# An antibody Fv against a winged helix-turn-helix domain

The target was a winged helix-turn-helix domain-containing protein from Candidatus Marinimicrobia, possibly just one domain of it. The site was largely helical and drew mainly on both ends of the chain.

Target: MSKMKITQCSQVLNHMLNFGGITSMQAFKAYGITRLSARIHDLEKAGFEISHEVVVQDDGIHYTRYKLKKEYSLGDYIKNRVAKELG

Starting Fv: VH: QVQLQQSGPGLVKPSQTLSLTCGISGDSISSSGSSWNWLRQSPSRGLEWLGRTLYSSRWYNDYAVSMKSRITINPDTSRNQFSLQLNSVTPEDTAVYYCARAFSVFPILLFPVIDVWGRGTLVTVSS VL: QSVLTQPPSASGTPGQRVTISCSGSSSKNVSYFLNWYQQVPGKPPKLLIYYNNLRLSGVSDRFSGSKSGTSASLAISGLQSEDEADYYCEAYDFSLDAEVFGGGTKLTVL

A model of the two together, with the target as the first chain:
């Protein structure tokens, strides 16, 4: 994975933590990320549980909002990994 | 126990290259989940992170934007150590320099945590 | 100017609880996670708290970390004379491509 992709994954994860979710427009405006779905796929491959909420506007335009799933909160992810490291 | 042993000269003349080395015991420089960092501390600027090297399928180097033009950090796997080279130093580079290990539970050492520090080396830049 | 702002000093009496604040932690360019370090004069910094509220093994449970919105805090309960030190918060700043530290808080035990 390139350094740019790693940085973008970090920004996406950080945005979801701080603001509850992220959309392609938010990712582009805030970070210049043009391929949010690819970064979400990269995070899912790394073991993050992410919901894909399709939002349909009155004019029929669709977009996806990505959120960390409640059952797999980041705190639980960290505790599990720290516990494994300590044995 | 992971321990870090710093070495290098404490006095460097302006315009020269500052060069420090950090030896690692109790861990491997190529271990997954760890990165190897240089920091410095001065009264005027406080604690500053300079950069890191890490291995995750390949070597990655990350440098603070303010330092990118002058800094190099090199791993040496055969000696289990890593170095700092800072070019074109000025008196503003006078500081206590630290090497440090960071770990992360995230891929490619995202959100690292600095958990082991060397003792520090005072480097004075003066003619 | 540090991205992370700490009060320059704090004080308390033995046995009391003191808190040290760190602000700026919820901006889009600053990592959600903060770490806290103690630095005794003449020594390198020592990690106390990581990922906002996890205590490093071997650190007294008198130290705790918390974060709410844009503000983070280190709390020290049962204040002791050996707690007199400088305390730093730390996070990653995506605009600087760097770990960044607060300016530090000098804690005095009266």
């Amino acid at each position: 994975m390139s350094k740019m992709k790693i940085t973008q994954c970090s920004q996406v994860l950080n945005h979801m933590l701080n603001f509850g979710g992220i959309t392609s427009m938010q990712a582009f405006k805030a970070y210049g990320i043009t391929r949010l779905s690819a970064r979400i796929h990269d995070l899912e491959k790394a073991g993050f549980e992410i919901s894909h909420e399709v939002v349909v506007q009155d004019d029929g335009i669709h977009y996806t909002r990505y959120k960390l799933k409640k059952e797999y909160s980041l705190g639980d992810y960290i505790k599990n990994r720290v516990a494994k490291e300590l044995g | 126990q992971v321990q870090l042993q710093q070495s290098g000269p404490g006095l460097v003349k302006p315009s020269q290259t500052l060069s420090l080395t950090c030896g690692i015991s109790g861990d491997s420089i190529s271990s997954s989940g760890s990165s190897w960092n240089w920091l410095r501390q001065s009264p005027s600027r406080g604690l500053e992170w300079l950069g890191r090297t890490l291995y995750s399928s390949r070597w990655y180097n990350d440098y603070a934007v303010s330092m990118k033009s002058r800094i190099t950090i090199n791993p040496d796997t055969s000696r289990n150590q890593f170095s700092l080279q800072l070019n074109s130093v000025t008196p503003e580079d006078t500081a206590v320099y630290y090497c440090a290990r960071a770990f992360s539970v995230f891929p490619i050492l995202l959100f690292p945590v600095i958990d082991v520090w060397g003792r520090g080396t005072l480097v004075t830049v003066s003619s | 100017q540090s991205v992370l702002t700490q009060p320059p000093s704090a004080s308390g009496t033995p046995g009391q609880r003191v808190t040290i604040s760190c602000s700026g932690s919820s901006s889009k360019n600053v990592s959600y996670f903060l770490n806290w370090y103690q630095q005794v004069p003449g020594k390198p910094p020592k990690l106390l708290i990581y990922y906002n509220n996890l205590r490093l093994s071997g650190v007294s449970d008198r130290f705790s970390g918390s974060k709410s919105g844009t503000s983070a805090s280190l709390a020290i309960s049962g204040l002791q004379s050996e707690d007199e030190a400088d305390y730093y918060c730390e996070a990653y700043d995506f605009s600087l491509d760097a770990e960044v530290f607060g300016g530090g808080t000098k804690l005095t035990v009266l």

All structures and outcomes here were a model's predictions, not laboratory measurements. Numbering runs sequentially along each chain, and residues without a VH or VL label belong to the target. Each candidate was built on the best design so far, called the template.

## CDR-L1 and the rim of the site

The first candidate combined VH p.Phe103Leu with VL p.Lys28Asn and p.Tyr32Pro. VH Phe103 had no steady contact, VL Lys28 lay against Tyr31, and VL Tyr32 covered Leu17 and Asn18, with a backbone hydrogen bond to Asn14. The combination seemed highly unfavorable to predicted binding. No reliable pose emerged, and no single change could be blamed.

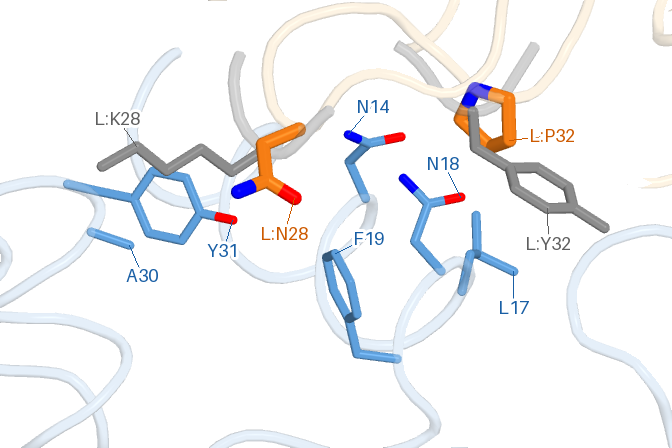
VL p.Lys28Asn and p.Tyr32Pro near Asn14, Leu17, Asn18 and Tyr31, with old side chains gray, new ones orange and target residues blue. Here and below, any dashes link polar atoms that lie close in one sampled model; the text counts only contacts that most of the models share.

VH p.Arg58Val replaced a CDR-H2 residue that only grazed Lys3. The modelled variant bound about as favorably as the template and was not kept. Valine made no steady contact, suggesting that the arginine had contributed little.

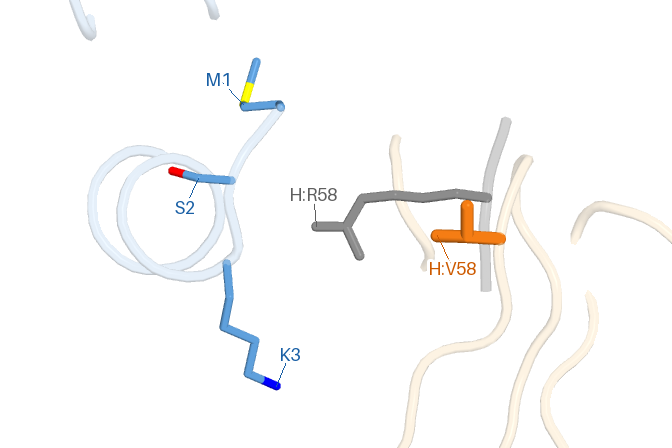
VH p.Arg58Val near Met1, Ser2 and Lys3.

VL p.Tyr32Pro was then tried alone, at the residue contacting Asn14, Leu17 and Asn18. Predicted binding went down sharply, leaving no dependable pose. Proline has neither an aromatic ring nor a backbone NH, so it probably sacrificed packing and may have disturbed the loop's hydrogen bonding.

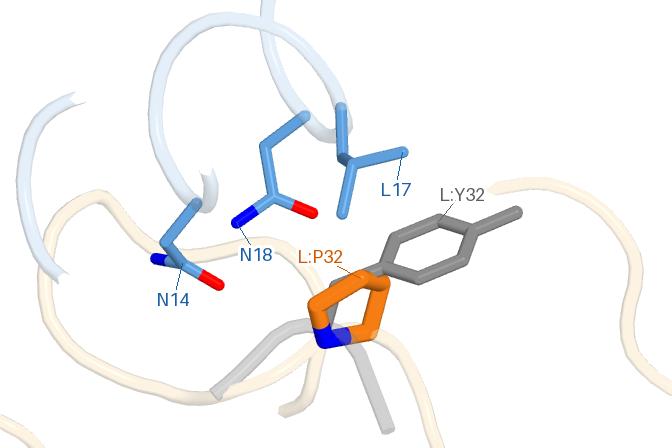
VL p.Tyr32Pro beside Asn14, Leu17 and Asn18.

VL p.Phe33Tyr and p.Tyr50Trp enlarged two aromatics, the first resting on Leu17, Leu74 and Ile78 and the second on Val82. With both changes, the modelled complex formed far less readily and had no convincing pose. A hydroxyl among hydrophobic residues or a crowding indole could have been responsible.

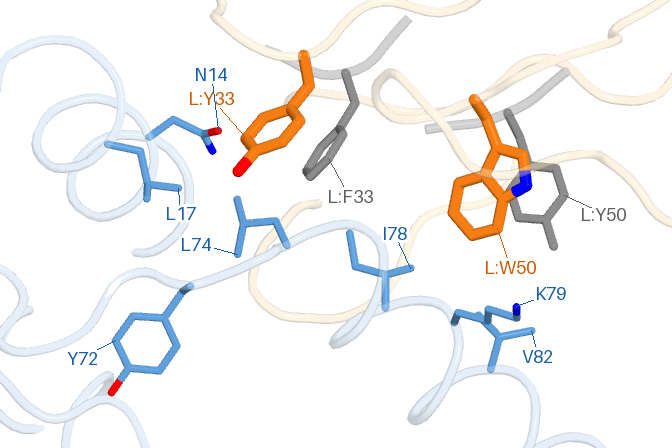
VL p.Phe33Tyr and p.Tyr50Trp near Leu17, Leu74, Ile78 and Val82.

## CDR-H3 and the neighboring VL loops

Next came VH p.Phe111Thr with VL p.Lys28Val and p.Phe94Leu. VH Phe111 had touched Leu13, VL Lys28 had touched Tyr31, and VL Phe94 had spanned Ser10, Gln11 and Asn14. This Fv was predicted to bind much more loosely. Its placement was uncertain, perhaps because three contacting side chains shrank at once.

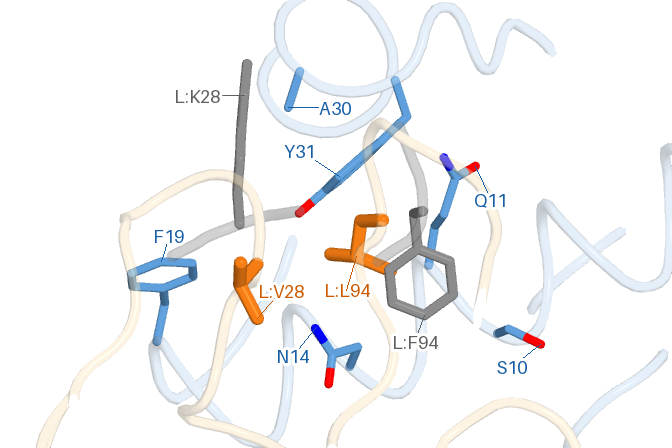
VL p.Phe94Leu and p.Lys28Val, overlaid on the template's pose, near Ser10, Gln11, Asn14 and Tyr31.

VH p.Phe106Pro accompanied VL p.Ser26Ile and p.Phe94Glu. VH Phe106 had nestled against Phe48, Tyr77 and Ile78, VL Ser26 had brushed Asn18 and Phe19, and VL Phe94 had covered Ser10, Gln11 and Asn14. On this prediction, the set made binding far weaker, with no trustworthy pose. A kinked CDR-H3 or a charge replacing a packed ring were both plausible causes.

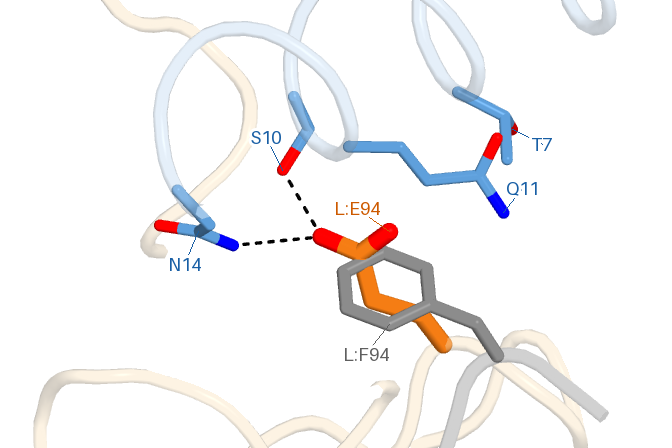
VL p.Phe94Glu near Thr7, Ser10, Gln11 and Asn14.

Another candidate joined VH p.Val105Ser to VL p.Ser27Thr and p.Tyr32Arg. VH Val105 had contacted Arg81 and Val82, with a backbone hydrogen bond to the former. VL Ser27 had skimmed Asn14 and Asn18, and VL Tyr32 had met both of those and Leu17. The trio appeared strongly unfavorable to computed binding. The model found no settled pose, possibly because polar groups replaced two packing side chains.

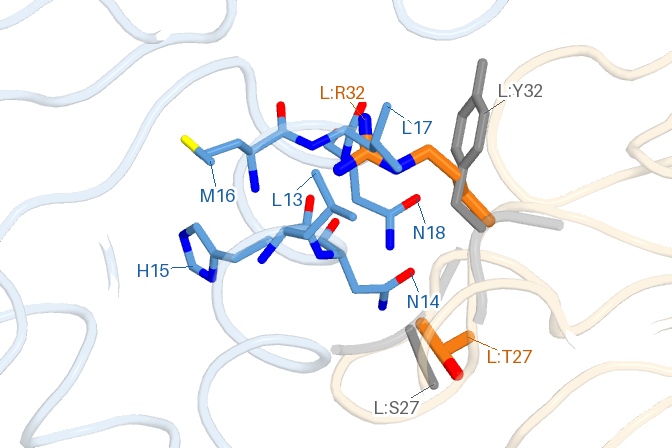
VL p.Tyr32Arg and p.Ser27Thr, overlaid on the template's pose, near Asn14, Leu17 and Asn18.

VH p.Ile108Pro, at a residue touching Ile6, came with VL p.Ser26Phe, on the fringe of Asn18 and Phe19, and VL p.Lys28Arg, against Tyr31. The modelled variant bound less favorably than the template. The arginine reached Ala30 and Tyr31, but neither the proline nor the phenylalanine held a contact, and VH Pro107 left Ala46. Lost CDR-H3 packing may have outweighed any gain.

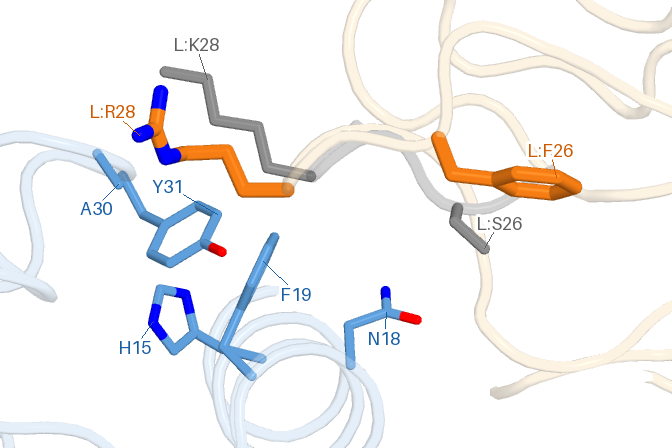
VL p.Lys28Arg and p.Ser26Phe near Asn18, Phe19, Ala30 and Tyr31.

VH p.Val105Leu, facing Arg81 and Val82, was tried with VL p.Tyr32Ile, facing Asn14, Leu17 and Asn18, and VL p.Leu34Val, which had no steady partner. Predicted binding fell steeply, and no credible pose remained. Losing the VL Tyr32 ring was again a suspect, though unproven.

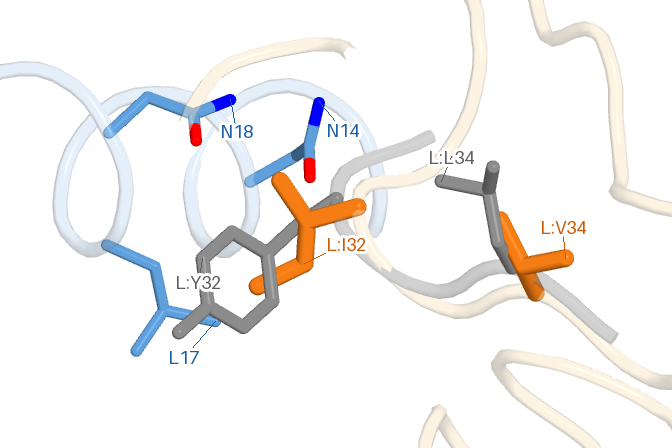
VL p.Tyr32Ile and p.Leu34Val near Asn14, Leu17 and Asn18.

## CDR-H3 and the Tyr31 edge

VH p.Phe103Leu was tested by itself, at a position without steady target contact. The modelled complex formed more readily, and this candidate became the template. Leucine rested against Glu85, the pose shifted, and VH Val105 stopped packing against Arg81. The smaller side chain may have let the loop settle against the target's C-terminal end.

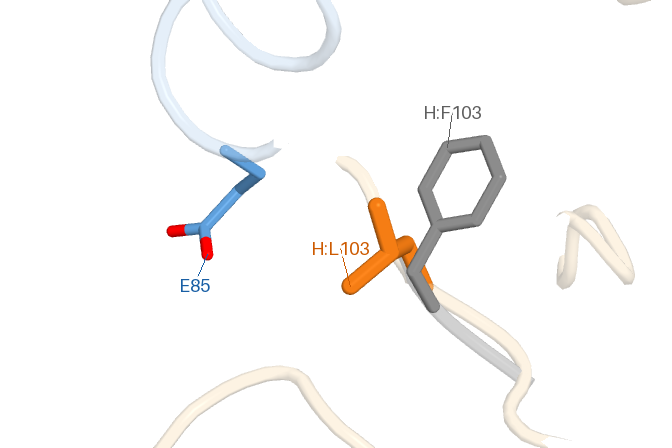
VH p.Phe103Leu beside Glu85.

VL p.Lys28Asp reversed the charge of the residue lying on Tyr31. The Fv was then predicted to bind far more loosely, without a reliable pose. Lysine's long chain and positive charge probably suited the aromatic ring better than a short acid did. That fitted arginine keeping the contact earlier.

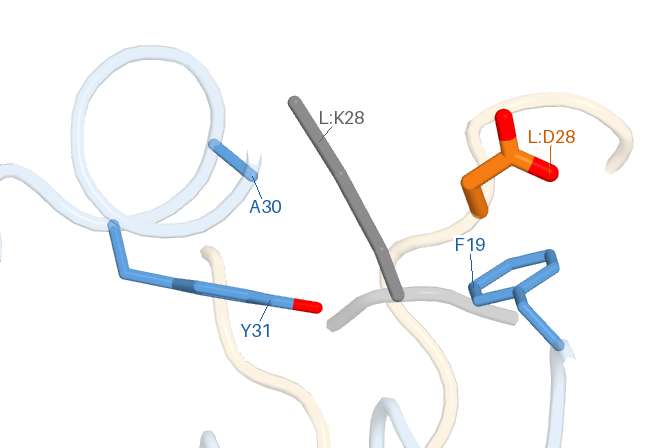
VL p.Lys28Asp, overlaid on the template's pose, near Phe19, Ala30 and Tyr31.

VH p.Ile108Gly and p.Asp115Gly were combined with VL p.Tyr32Pro. In this template VH Ile108 grazed Ile6, VH Asp115 leaned on Leu86, and VL Tyr32 still met Asn14, Leu17 and Asn18. The prediction was for much weaker binding, with the pose unresolved. The proline had done as much alone, so the glycines could not be judged.

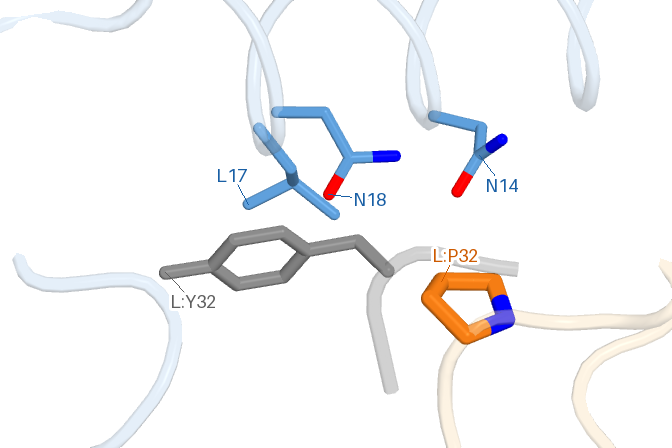
VL p.Tyr32Pro next to Asn14, Leu17 and Asn18.

VH p.Gly33Ser, p.Val105Leu and p.Ile108Val altered residues that skimmed Arg81, rested on Ile78 and grazed Ile6, respectively. Together they seemed favorable to predicted binding and gave the new template. VH Leu105 met Val82 and Glu85 and made a backbone hydrogen bond to Arg81, VH Val108 reached Met1 and Ala46, and VH Ser33 had no steady contact. VH Leu109 gained Leu13, while VL Phe33 lost Leu74. Better hydrophobic fit along CDR-H3 was a likely reason, though no change was isolated.

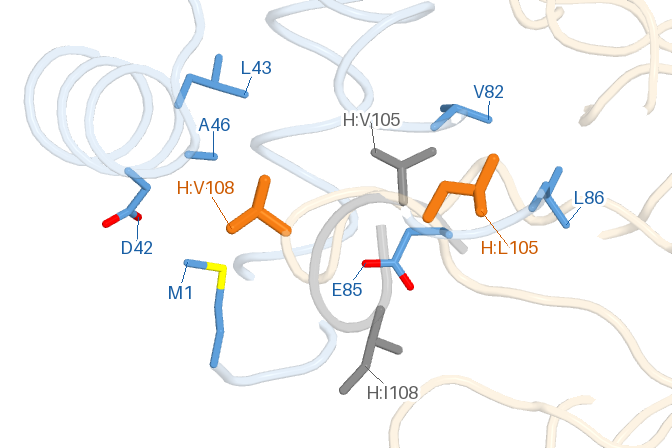
VH p.Ile108Val and p.Val105Leu near Met1, Ala46, Val82 and Glu85, with the old binder overlaid on the new pose.

## Around the target's C-terminal helix

VL p.Ser31Asp, p.Leu54Trp and p.Ser57Gly followed. VL Ser31 had brushed Asn14, VL Leu54 had lain on Ile78 and Lys79, and VL Ser57 had no steady partner. The modelled variant bound far less favorably. Aspartate and tryptophan kept the old contacts, and glycine just reached Gly87. VL Val30 lost its backbone hydrogen bond to Asn14, VH Val108 lost Ala46, and VH Phe111 replaced VH Leu109 on Leu13. These modest shifts did not clearly explain so large a drop.

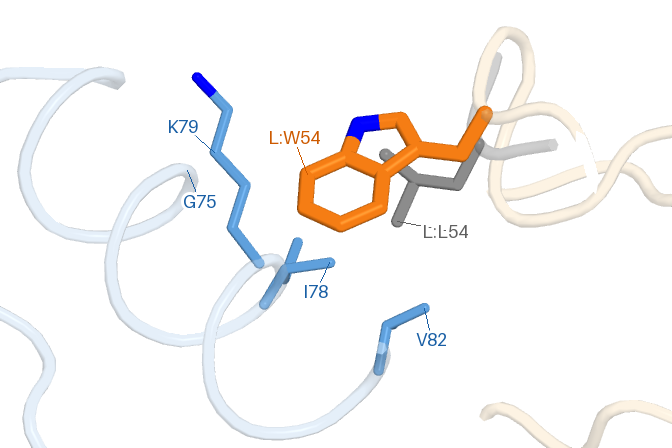
VL p.Leu54Trp near Gly75, Ile78, Lys79 and Val82.

VH p.Phe106Val was paired with VH p.Leu110Ile. The phenylalanine had touched Phe48, Tyr77, Ile78 and Arg81, and the leucine Ile6 and Thr7, with a backbone hydrogen bond to Ser10. Predicted binding went up, and both changes entered the template. Valine sat against Leu74, Tyr77 and Ile78, while isoleucine kept Ile6 and the Ser10 bond. VH Leu109 gained Leu74, and VH Asp115 hydrogen-bonded to the Gly87 backbone. VH Leu105 traded Glu85 and its Arg81 bond for Ile78, which VL Phe33 lost. Compact branched side chains perhaps let the loop seat more snugly.

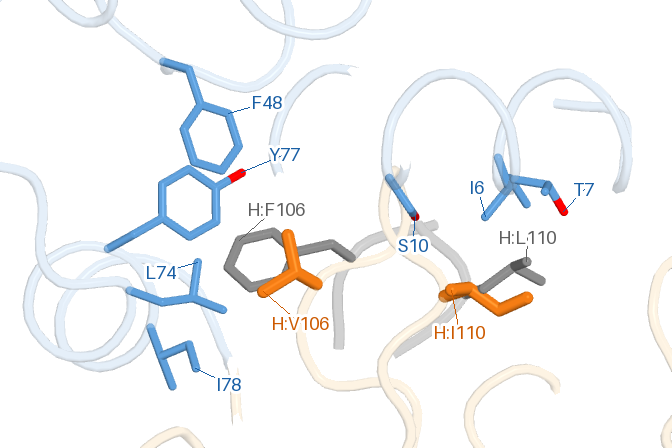
VH p.Phe106Val and p.Leu110Ile near Ile6, Ser10, Leu74, Tyr77 and Ile78.

VL p.Phe33Leu and p.Tyr50Arg replaced rings that now lay on Leu17 and Leu74, and on Leu86, respectively. The modelled complex formed less readily. Leucine kept only Leu17, and arginine made no steady contact. VL Tyr32 gained Asn18 and VL Leu54 gained Lys79, but VH Leu105 lost Val82 and Leu86, and VH Val116 lost Gly87. Packing around the target's tail had probably loosened.

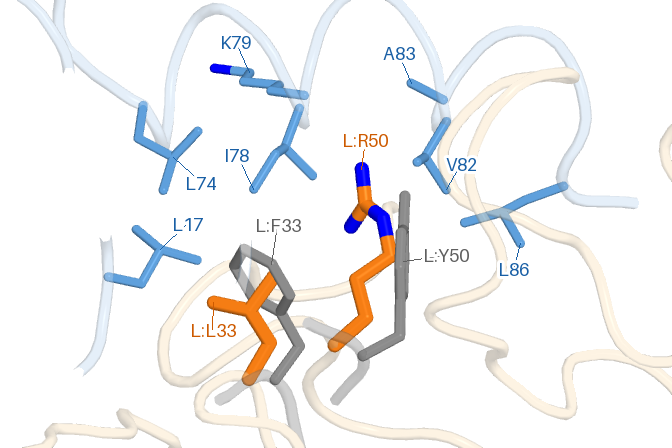
VL p.Phe33Leu and p.Tyr50Arg near Leu17, Leu74, Val82 and Leu86.

VH p.Leu103Met changed a residue that by now rested on Leu86. The Fv was predicted to bind much as before, so the template stayed. Methionine kept that contact, suggesting that either flexible hydrophobic side chain could serve.

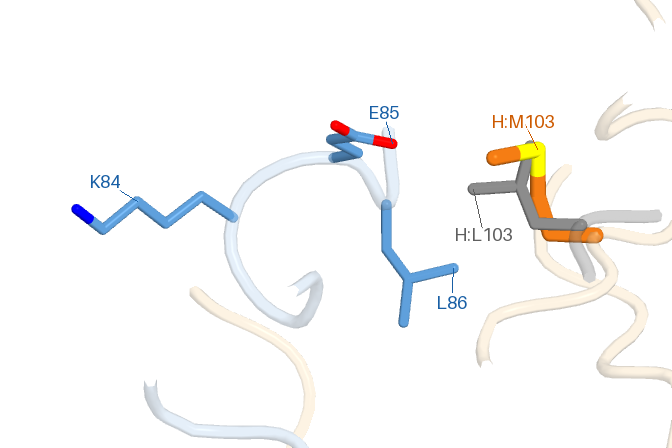
VH p.Leu103Met near Lys84, Glu85 and Leu86.

## What this target wants

The best design carried VH p.Gly33Ser, p.Phe103Leu, p.Val105Leu, p.Phe106Val, p.Ile108Val and p.Leu110Ile, with VL unchanged. Its predicted binding was far better than at the start, and the model was confident in its interface.

Final Fv: VH: QVQLQQSGPGLVKPSQTLSLTCGISGDSISSSSSSWNWLRQSPSRGLEWLGRTLYSSRWYNDYAVSMKSRITINPDTSRNQFSLQLNSVTPEDTAVYYCARALSLVPVLIFPVIDVWGRGTLVTVSS VL: QSVLTQPPSASGTPGQRVTISCSGSSSKNVSYFLNWYQQVPGKPPKLLIYYNNLRLSGVSDRFSGSKSGTSASLAISGLQSEDEADYYCEAYDFSLDAEVFGGGTKLTVL

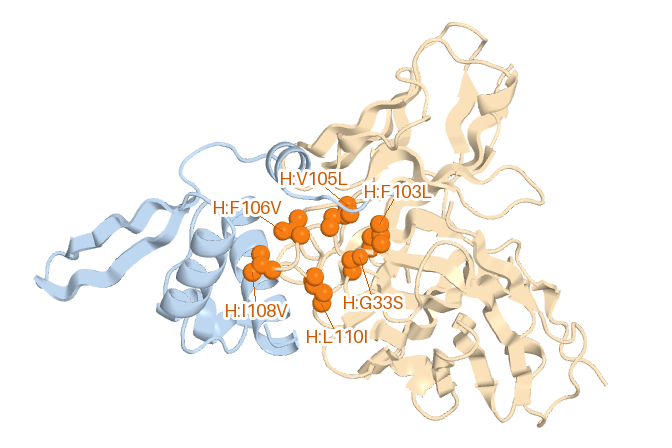
The final complex, with the target pale blue, the Fv pale orange and side chains differing from the start as orange spheres.

The predictions favored an aliphatic CDR-H3. VH 103 suited leucine or methionine against Leu86, while VH Leu105 and Val106 covered the patch formed by Leu74, Tyr77, Ile78, Val82 and Leu86. VH Val108, Leu109 and Ile110 met Met1, Ile6, Leu13, Ala46 and Phe48. Of these substitutions, only those at VH 103 were tested singly. Polar anchors joined VH Asp62 to Lys3, VH Ile110 to Ser10 and VH Asp115 to Gly87.

On VL, the predictions favored keeping the backbone hydrogen bonds of Ser27, Val30 and Tyr32 to the target's Asn14, and a long basic side chain at VL 28 against Tyr31. They also favored the original aromatics at VL 32, 33, 50 and 94, although the last three were only changed in combinations. The clearest things to avoid were proline at VL 32 and aspartate at VL 28, each of which sharply weakened predicted binding on its own.